Fitting a nanobody to a Vibrio MalK-like OB fold protein

How does a binder cover aromatic rings that sit among acidic side chains? Rings favor close nonpolar packing, while carboxylates are costly to bury without polar partners. A site on a MalK-like OB fold domain-containing protein from Vibrio poses this problem to a nanobody.

Target sequence: MTDRAMNMVDAYIRSNTKELYIELEPGASLNIPVQQQACLSSYIDERVYFGIRPDFVYLADDNEELNTINGQLIDYKKTNNSFEILLKIGQKEILFRTKKLISQSDIGKSFRINFDTYFGHIFDYETNRNLTI

Starting nanobody sequence: DVQLVESGGGLVQPGGSLRLSCAASESILRLGSMAWYRQGPGEQRELVAVIGRLGTTDYADSVKGRFTISRDNAKNMVYLLMSNLRPEDTAVYYCNRVDGRPWGQGTQVTVSS

Modelled complex:
Amino acid sequence: MTDRAMNMVDAYIRSNTKELYIELEPGASLNIPVQQQACLSSYIDERVYFGIRPDFVYLADDNEELNTINGQLIDYKKTNNSFEILLKIGQKEILFRTKKLISQSDIGKSFRINFDTYFGHIFDYETNRNLTI
Amino acid sequence: DVQLVESGGGLVQPGGSLRLSCAASESILRLGSMAWYRQGPGEQRELVAVIGRLGTTDYADSVKGRFTISRDNAKNMVYLLMSNLRPEDTAVYYCNRVDGRPWGQGTQVTVSS
Repeated sequence: MTDRAMNMVDAYIRSNTKELYIELEPGASLNIPVQQQACLSSYIDERVYFGIRPDFVYLADDNEELNTINGQLIDYKKTNNSFEILLKIGQKEILFRTKKLISQSDIGKSFRINFDTYFGHIFDYETNRNLTI
Repeated sequence: DVQLVESGGGLVQPGGSLRLSCAASESILRLGSMAWYRQGPGEQRELVAVIGRLGTTDYADSVKGRFTISRDNAKNMVYLLMSNLRPEDTAVYYCNRVDGRPWGQGTQVTVSS
């Protein structure tokens, strides 16, 4: 079994009137699980790394609204009965797999993606210490 | 706001089993990862089990091997099968999203001889 590379992107911890969230780009944010909120309270407006394995990223359905981000398809590769796709979110790149049919005509199109962020990790930008363990 | 209603709690002897249910007022696919929490007398609410949208599970060490979380997306239900129950499992059990507020009323589980 080959370990898959974890997606690693820099981000900011932000707060709103309800809770903390992860901002990858302006207008591209992810919710933070409730049990992780307290350990991140000292990181508000700080840069962090967000890491997540491809297995925990997926294409959102049209009517799915929570925790979704738009990304532009920049590359893909067919693997067995699925596709490995690379999306660009601002300057960030996210690699994951989908069973949705992907073709050359899809390059450049916008796709909505979702993250199962409970299974992701947040790292201190300077020390790389895992803050979510 | 989504409504989540917990049920299936009750009084059970040590070593017994219970299955908790969580009914959602809307599609649990849209809710993402779902979780069971519990709060014992005088304790803070703690995470017990998580099930991801894609089916990956994670458990608190205190319940690993004894509890099983599952989801039925067609029925908008989340379940917690509890086996080999112990007195320290006595708590009010709550269902929610991993990033969710507010909390429902929960369902009481009491394990006593």

All structures and binding outcomes here are computed, and none has been tested by experiment. Numbering runs sequentially along each chain, without an antibody scheme.

At the start, binder Leu47, Val50, Asp58 and Val98 surround target Tyr118, and binder Thr56 rests against target Phe56 and Phe119. Binder Arg53 forms salt bridges with target Asp61 and Glu64. Each mutant is made from and compared with the current lead, initially this starting nanobody, and every substitution is in the binder.

Does Ser33Asn in CDR1 reduce affinity for the target? Yes, predicted affinity falls sharply. The serine hydrogen-bonds to target Asp116, whereas the mutant cannot be placed reliably on the target. The larger amide may fit poorly in the loop as it stands.

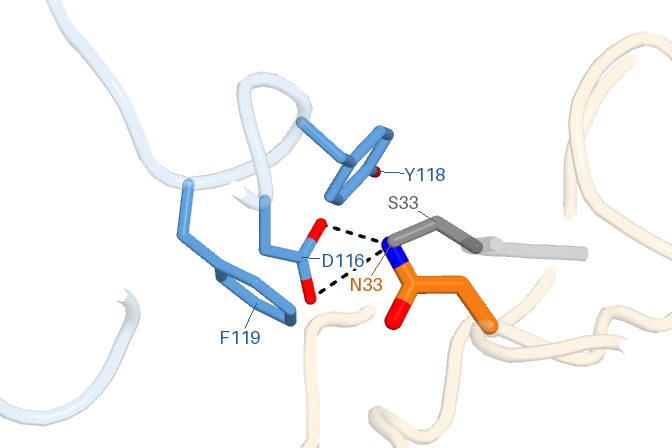
Ser33Asn beside target Asp116, Tyr118 and Phe119, with the old side chain gray, the new one orange and target residues blue. The close-ups each come from a single predicted structure, whose polar contacts are dashed; the text counts only contacts that most of the models share.

What is Asp58Glu in CDR2 likely to do to binding? It is predicted to diminish it. Both acids touch and hydrogen-bond to target Tyr118, but binder Arg53 loses its backbone hydrogen bond to target Asp116, and binder Val98 leaves target Pro33 and Val34. The extra methylene may shift the binder, at a cost that new contacts between binder Asp99 and target Val34 do not repay.

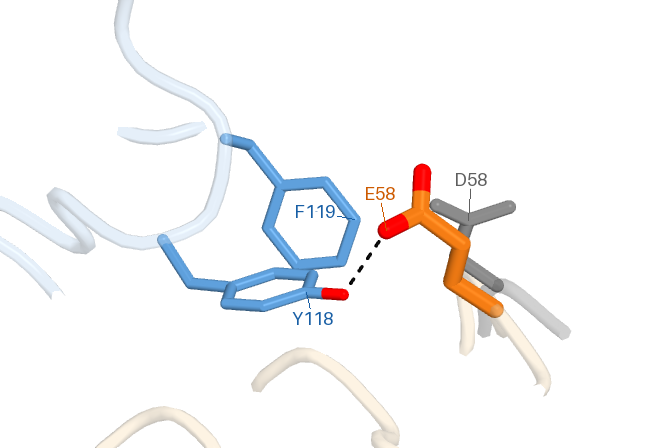
Asp58Glu beside target Tyr118 and Phe119.

Up, down or flat: where does Gly52Tyr in CDR2 send predicted binding? Far down. The glycine only grazes target Asp116 and Phe119, and with tyrosine no dependable complex emerges. There is probably too little room for a ring.

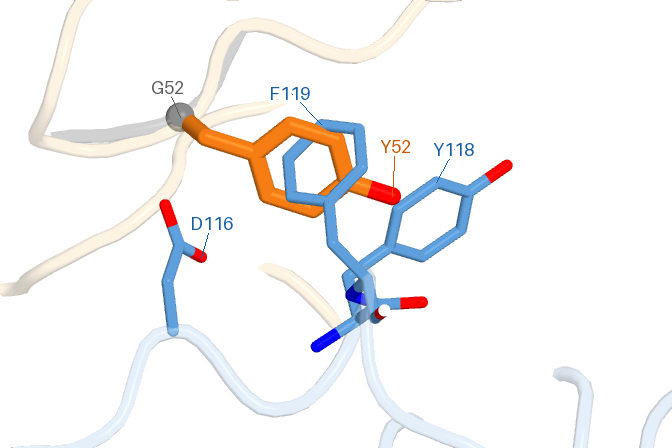
Gly52Tyr overlaid on the earlier pose, with target Asp116, Tyr118 and Phe119.

How do Arg53Leu and Leu54Asn in CDR2 affect recognition of the target? Modeled recognition improves, and this mutant becomes the current lead. Leu53 gives up arginine's salt bridges and hydrogen bonds but stays against target Tyr58. Asn54 replaces a leucine with no stable partner, hydrogen-bonding to the backbone of target Asp55 and touching target Phe56. Meanwhile binder Asp99 trades target Asn31 for Val34, and binder Val98 releases target Pro33 and Val34. Exposed salt bridges can be worth less than a well-placed neutral contact, though neither substitution can be credited alone.

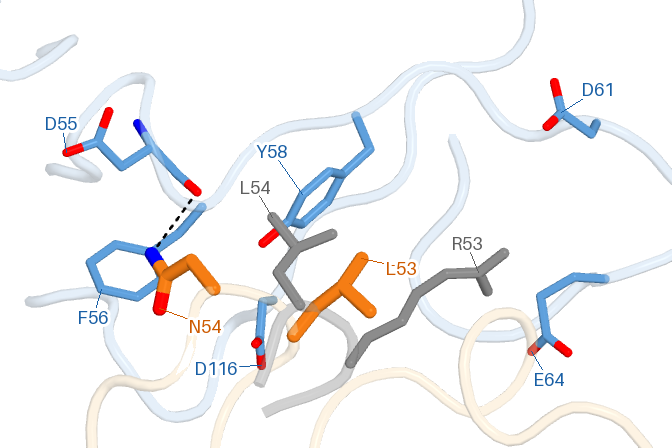
Arg53Leu and Leu54Asn with target Asp55, Phe56, Tyr58, Asp61 and Glu64.

Does Gly52Ala reduce affinity? No, predicted affinity increases, and Ala52 joins the current lead. Where glycine scarcely reaches the target, the methyl group nestles against target Phe56 and Phe119. It seems to fill a small nonpolar gap that tyrosine would overfill.

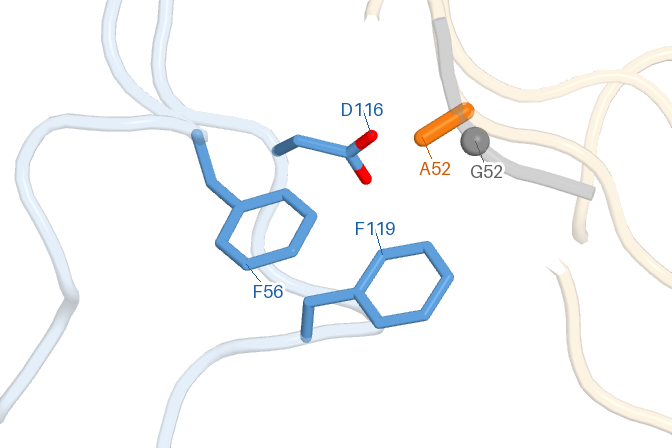
Gly52Ala with target Phe56, Asp116 and Phe119.

What are Leu29Ile, Arg30Ser and Ser33Asn in CDR1 likely to do to binding? They are expected to weaken it greatly. Leu29 brushes target Glu64 and Arg30 lies against target Asn63 and Glu64, but neither replacement holds a contact. Asn33 keeps the hydrogen bond to target Asp116. Binder Ala52 also loses target Phe56, and binder Asp99 its hydrogen bond to target Val34, suggesting a disturbance beyond the loop.

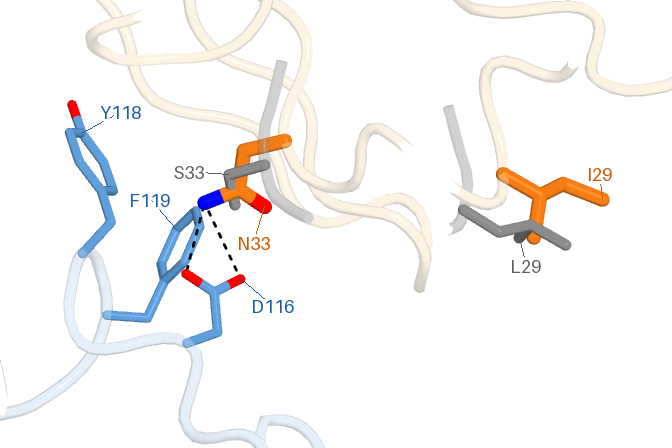
Ser33Asn and Leu29Ile with target Asp116, Tyr118 and Phe119.

Does predicted binding go up, go down or stay flat with Val50Leu, Leu53Phe and Asp58Leu in CDR2? It goes steeply down, and the model finds no convincing arrangement. In the current lead, Val50 meets target Tyr118 and Phe119, Leu53 meets target Tyr58, and Asp58 hydrogen-bonds to target Tyr118. Added bulk or the loss of that bond could be responsible.

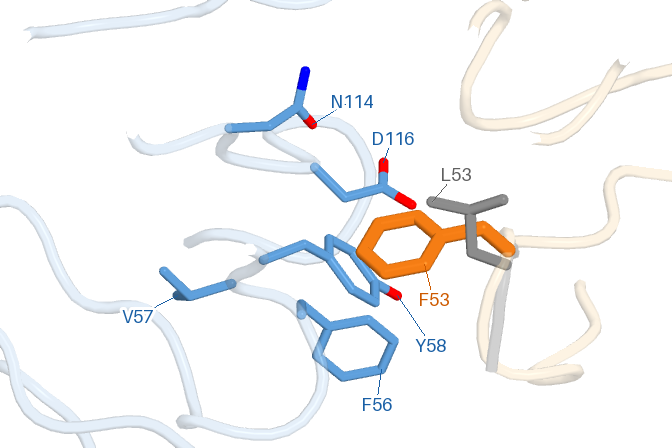
Leu53Phe overlaid on the earlier pose, with target Phe56, Tyr58, Asn114 and Asp116.

What happens to recognition with Leu53Ser and Asn54Leu in CDR2 and Asp99Trp in CDR3? Predicted recognition suffers badly. The original residues engage target Tyr58 and the backbones of target Asp55 and Val34, while the mutant has no trustworthy placement. Trading two hydrogen-bonding side chains for greasy ones plausibly hurts, but the three effects cannot be separated.

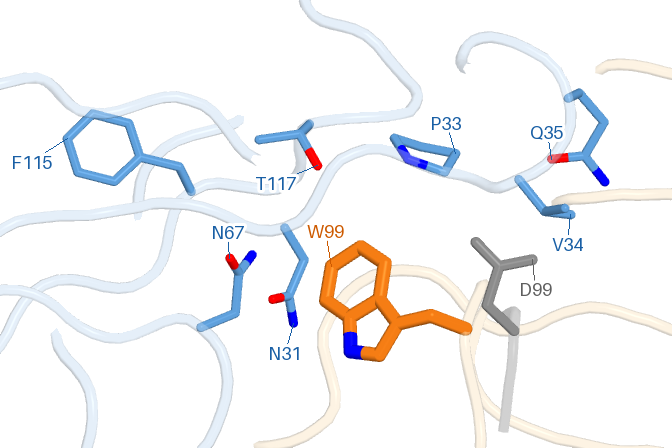
Asp99Trp with target Asn31, Pro33, Val34 and Gln35.

Do Arg30Ser, Leu31Gly and Ser33Asn in CDR1 reduce affinity? No, computed affinity rises, and all three pass into the current lead. Ser30 exchanges arginine's packing against target Asn63 and Glu64 for a hydrogen bond to target Asp61. Gly31 skims a surface that leucine does not steadily touch, and Asn33 adds packing to the hydrogen bond with target Asp116. Binder Arg97 gains a salt bridge to target Glu64. The earlier CDR1 triple shares Ser30 and Asn33, so the difference lies in gaining Gly31, keeping Leu29, or both. Glycine may let the loop settle in a way that accommodates asparagine.

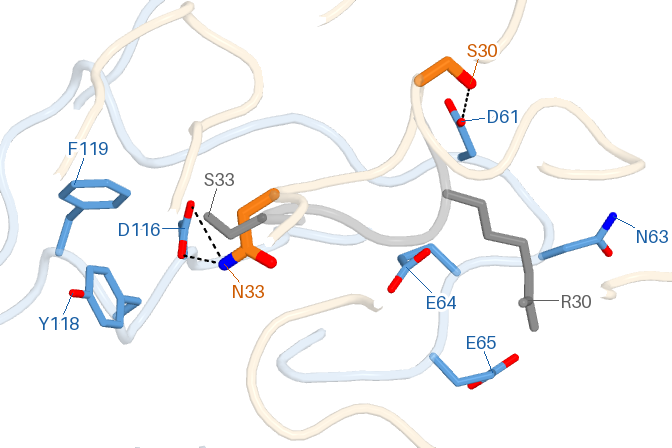
Ser33Asn and Arg30Ser with target Asp61, Asn63, Glu64 and Asp116.

What are Leu53Ser and Asp58Gly likely to do to binding? They are predicted to diminish it severely. Ser53 keeps leucine's contact with target Tyr58 and adds hydrogen bonds to it and target Asp116, but Gly58 abandons target Tyr118. Binder Asn33 rearranges its hydrogen bonds, and binder Asp99 leaves target Val34. The new bonds apparently cannot offset these losses.

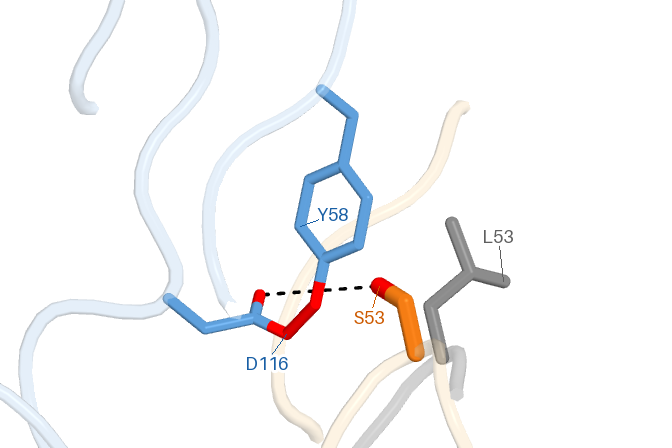
Leu53Ser with target Tyr58 and Asp116.

Up, down or flat: how does modeled binding respond to Asn54Phe? Sharply down, with no well-defined complex. Asparagine touches target Phe56 and bonds to the backbone of target Asp55. A phenyl ring cannot make that bond and may also crowd the site.

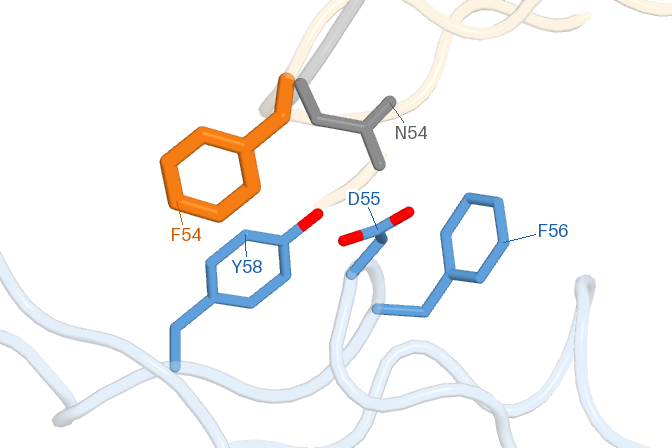
Asn54Phe overlaid on the earlier pose, with target Asp55, Phe56 and Tyr58.

How does Arg97Gly in CDR3 affect recognition? Predicted recognition becomes much poorer. The substitution removes the salt bridge to target Glu64, and the binder's position becomes uncertain. The charge probably matters beside this acidic loop, although glycine could also loosen CDR3.

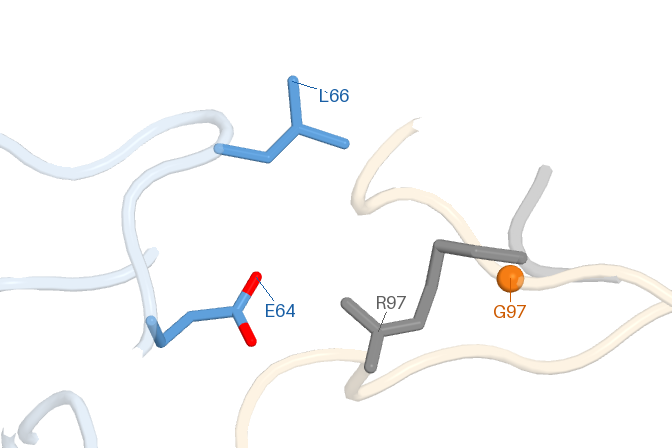
Arg97Gly overlaid on the earlier pose, with target Glu64 and Leu66.

Do Asn33Gln and Leu53Met reduce affinity? Yes, predicted affinity drops a long way. Gln33 stays against target Asp116 and adds hydrogen bonds to target Thr117 and Tyr118, while Met53 retains target Tyr58 and adds a backbone bond to target Asp116. Binder Val98 does lose target Tyr118, but with further gains elsewhere, the contacts do not readily explain so large a drop.

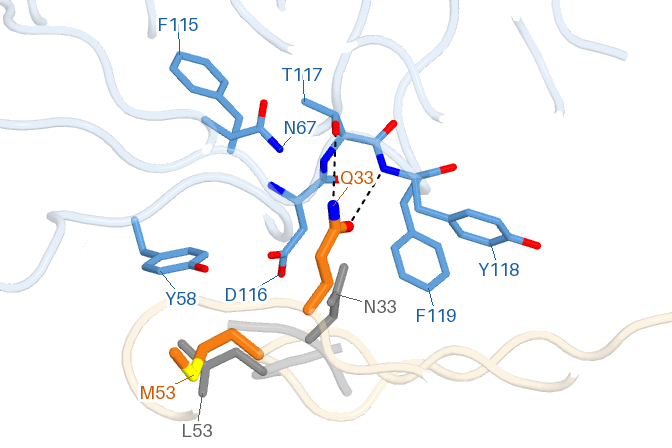
Asn33Gln and Leu53Met with target Tyr58, Asp116, Thr117 and Tyr118.

What are Ala52Glu and Thr56Trp in CDR2 likely to do to binding? They are expected to impair it heavily. Both original side chains fit against target Phe56 and Phe119, and the mutant yields no reliable fit. Burying a charge, wedging in an indole, or both could be the cause.

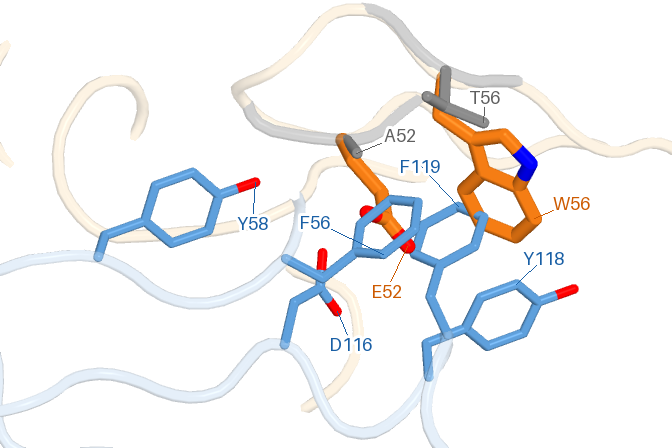
Ala52Glu and Thr56Trp overlaid on the earlier pose, with target Phe56, Asp116 and Phe119.

Is predicted binding up, down or flat with Asn33Tyr and Asn54Ile? Far down. The asparagines hydrogen-bond to target Asp116 and the backbone of target Asp55, and without them the model cannot settle on a complex. Tyrosine may be too large, and isoleucine's side chain cannot hydrogen-bond.

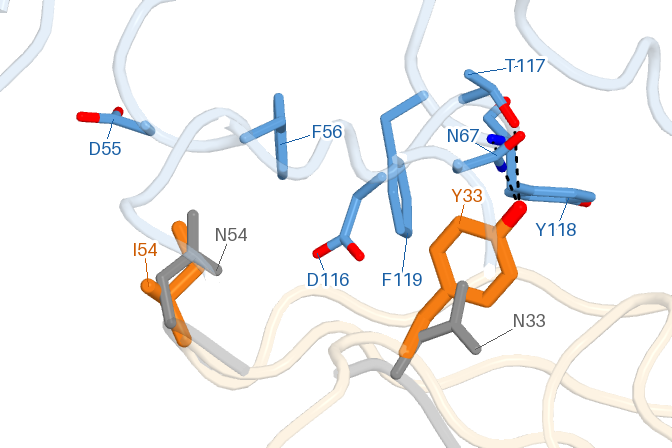
Asn33Tyr and Asn54Ile with target Asp55, Phe56, Asp116 and Tyr118.

What do Val50Ile in CDR2 and Val98Ile in CDR3 mean for recognition? Modeled recognition suffers greatly. Ile50 keeps valine's contacts with target Tyr118 and Phe119, but Ile98 loses target Tyr118 and merely brushes target Leu66. Binder Asp99 also leaves target Val34. Extra bulk at either position may displace CDR3.

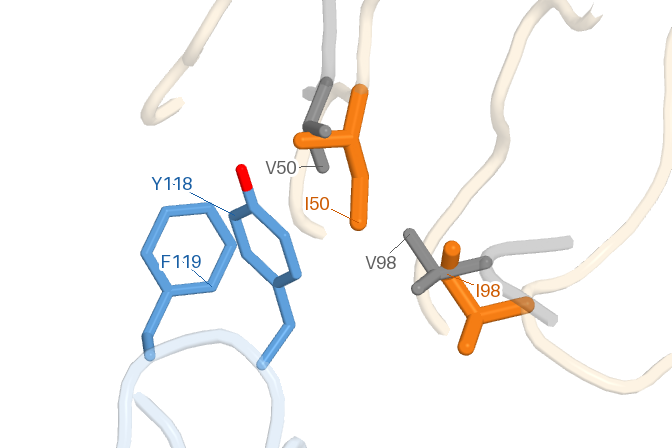
Val50Ile and Val98Ile with target Tyr118 and Phe119.

Do Leu53Val and Asn54Glu reduce affinity? Yes, computed affinity falls steeply, and no credible binding geometry remains. Valine may not reach target Tyr58 as leucine does, and glutamate would bring a negative charge toward target Asp55, whose backbone the neutral asparagine engages.

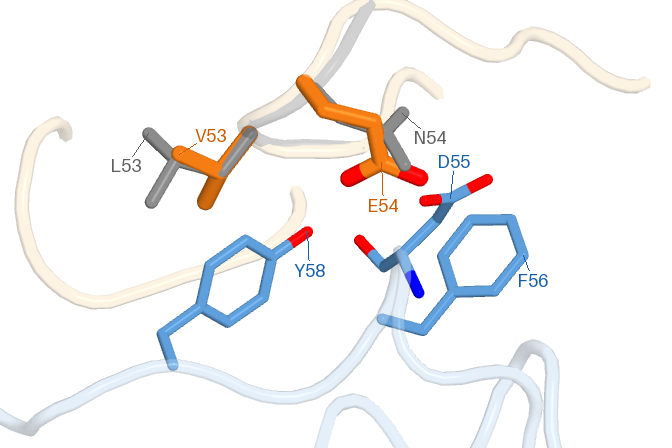
Asn54Glu and Leu53Val overlaid on the earlier pose, with target Asp55, Phe56 and Tyr58.

The best design overall carries Arg30Ser, Leu31Gly, Ser33Asn, Gly52Ala, Arg53Leu and Leu54Asn. It is predicted to bind far better than the starting nanobody, and its interface is modeled with confidence.

Final sequence: DVQLVESGGGLVQPGGSLRLSCAASESILSGGNMAWYRQGPGEQRELVAVIALNGTTDYADSVKGRFTISRDNAKNMVYLLMSNLRPEDTAVYYCNRVDGRPWGQGTQVTVSS

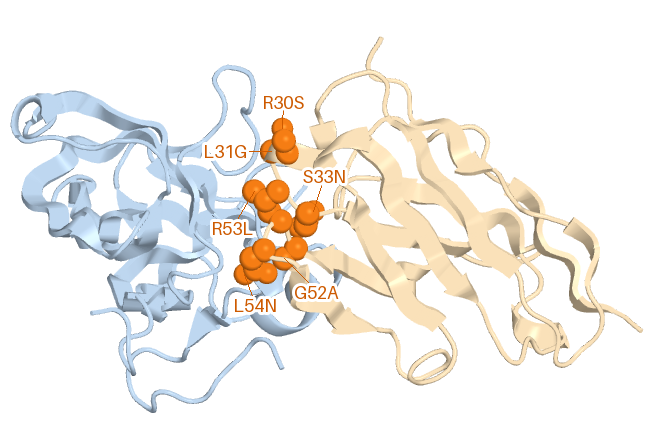
The final complex, with the target pale blue, the binder pale orange and side chains that differ from the start as orange spheres.

The predictions favor covering this target's rings with side chains of modest size. Binder Ala52 and Thr56 suit target Phe56 and Phe119, binder Leu53 suits target Tyr58, and binder Leu47, Val50 and Val98 gather around target Tyr118, to which binder Asp58 hydrogen-bonds.

Around this core, they favor closely matched polar partners: binder Asn54 and Asp99 for the backbones of target Asp55 and Val34, and binder Arg97 for target Glu64. Binder Ser30 and Asn33 serve target Asp61 and Asp116, but are favored only alongside binder Leu29 and Gly31. The models argue against rings at binder positions 52 and 54, a longer acid at 58, removal of Arg97, and combinations that crowd target Tyr118 or strip away its partners.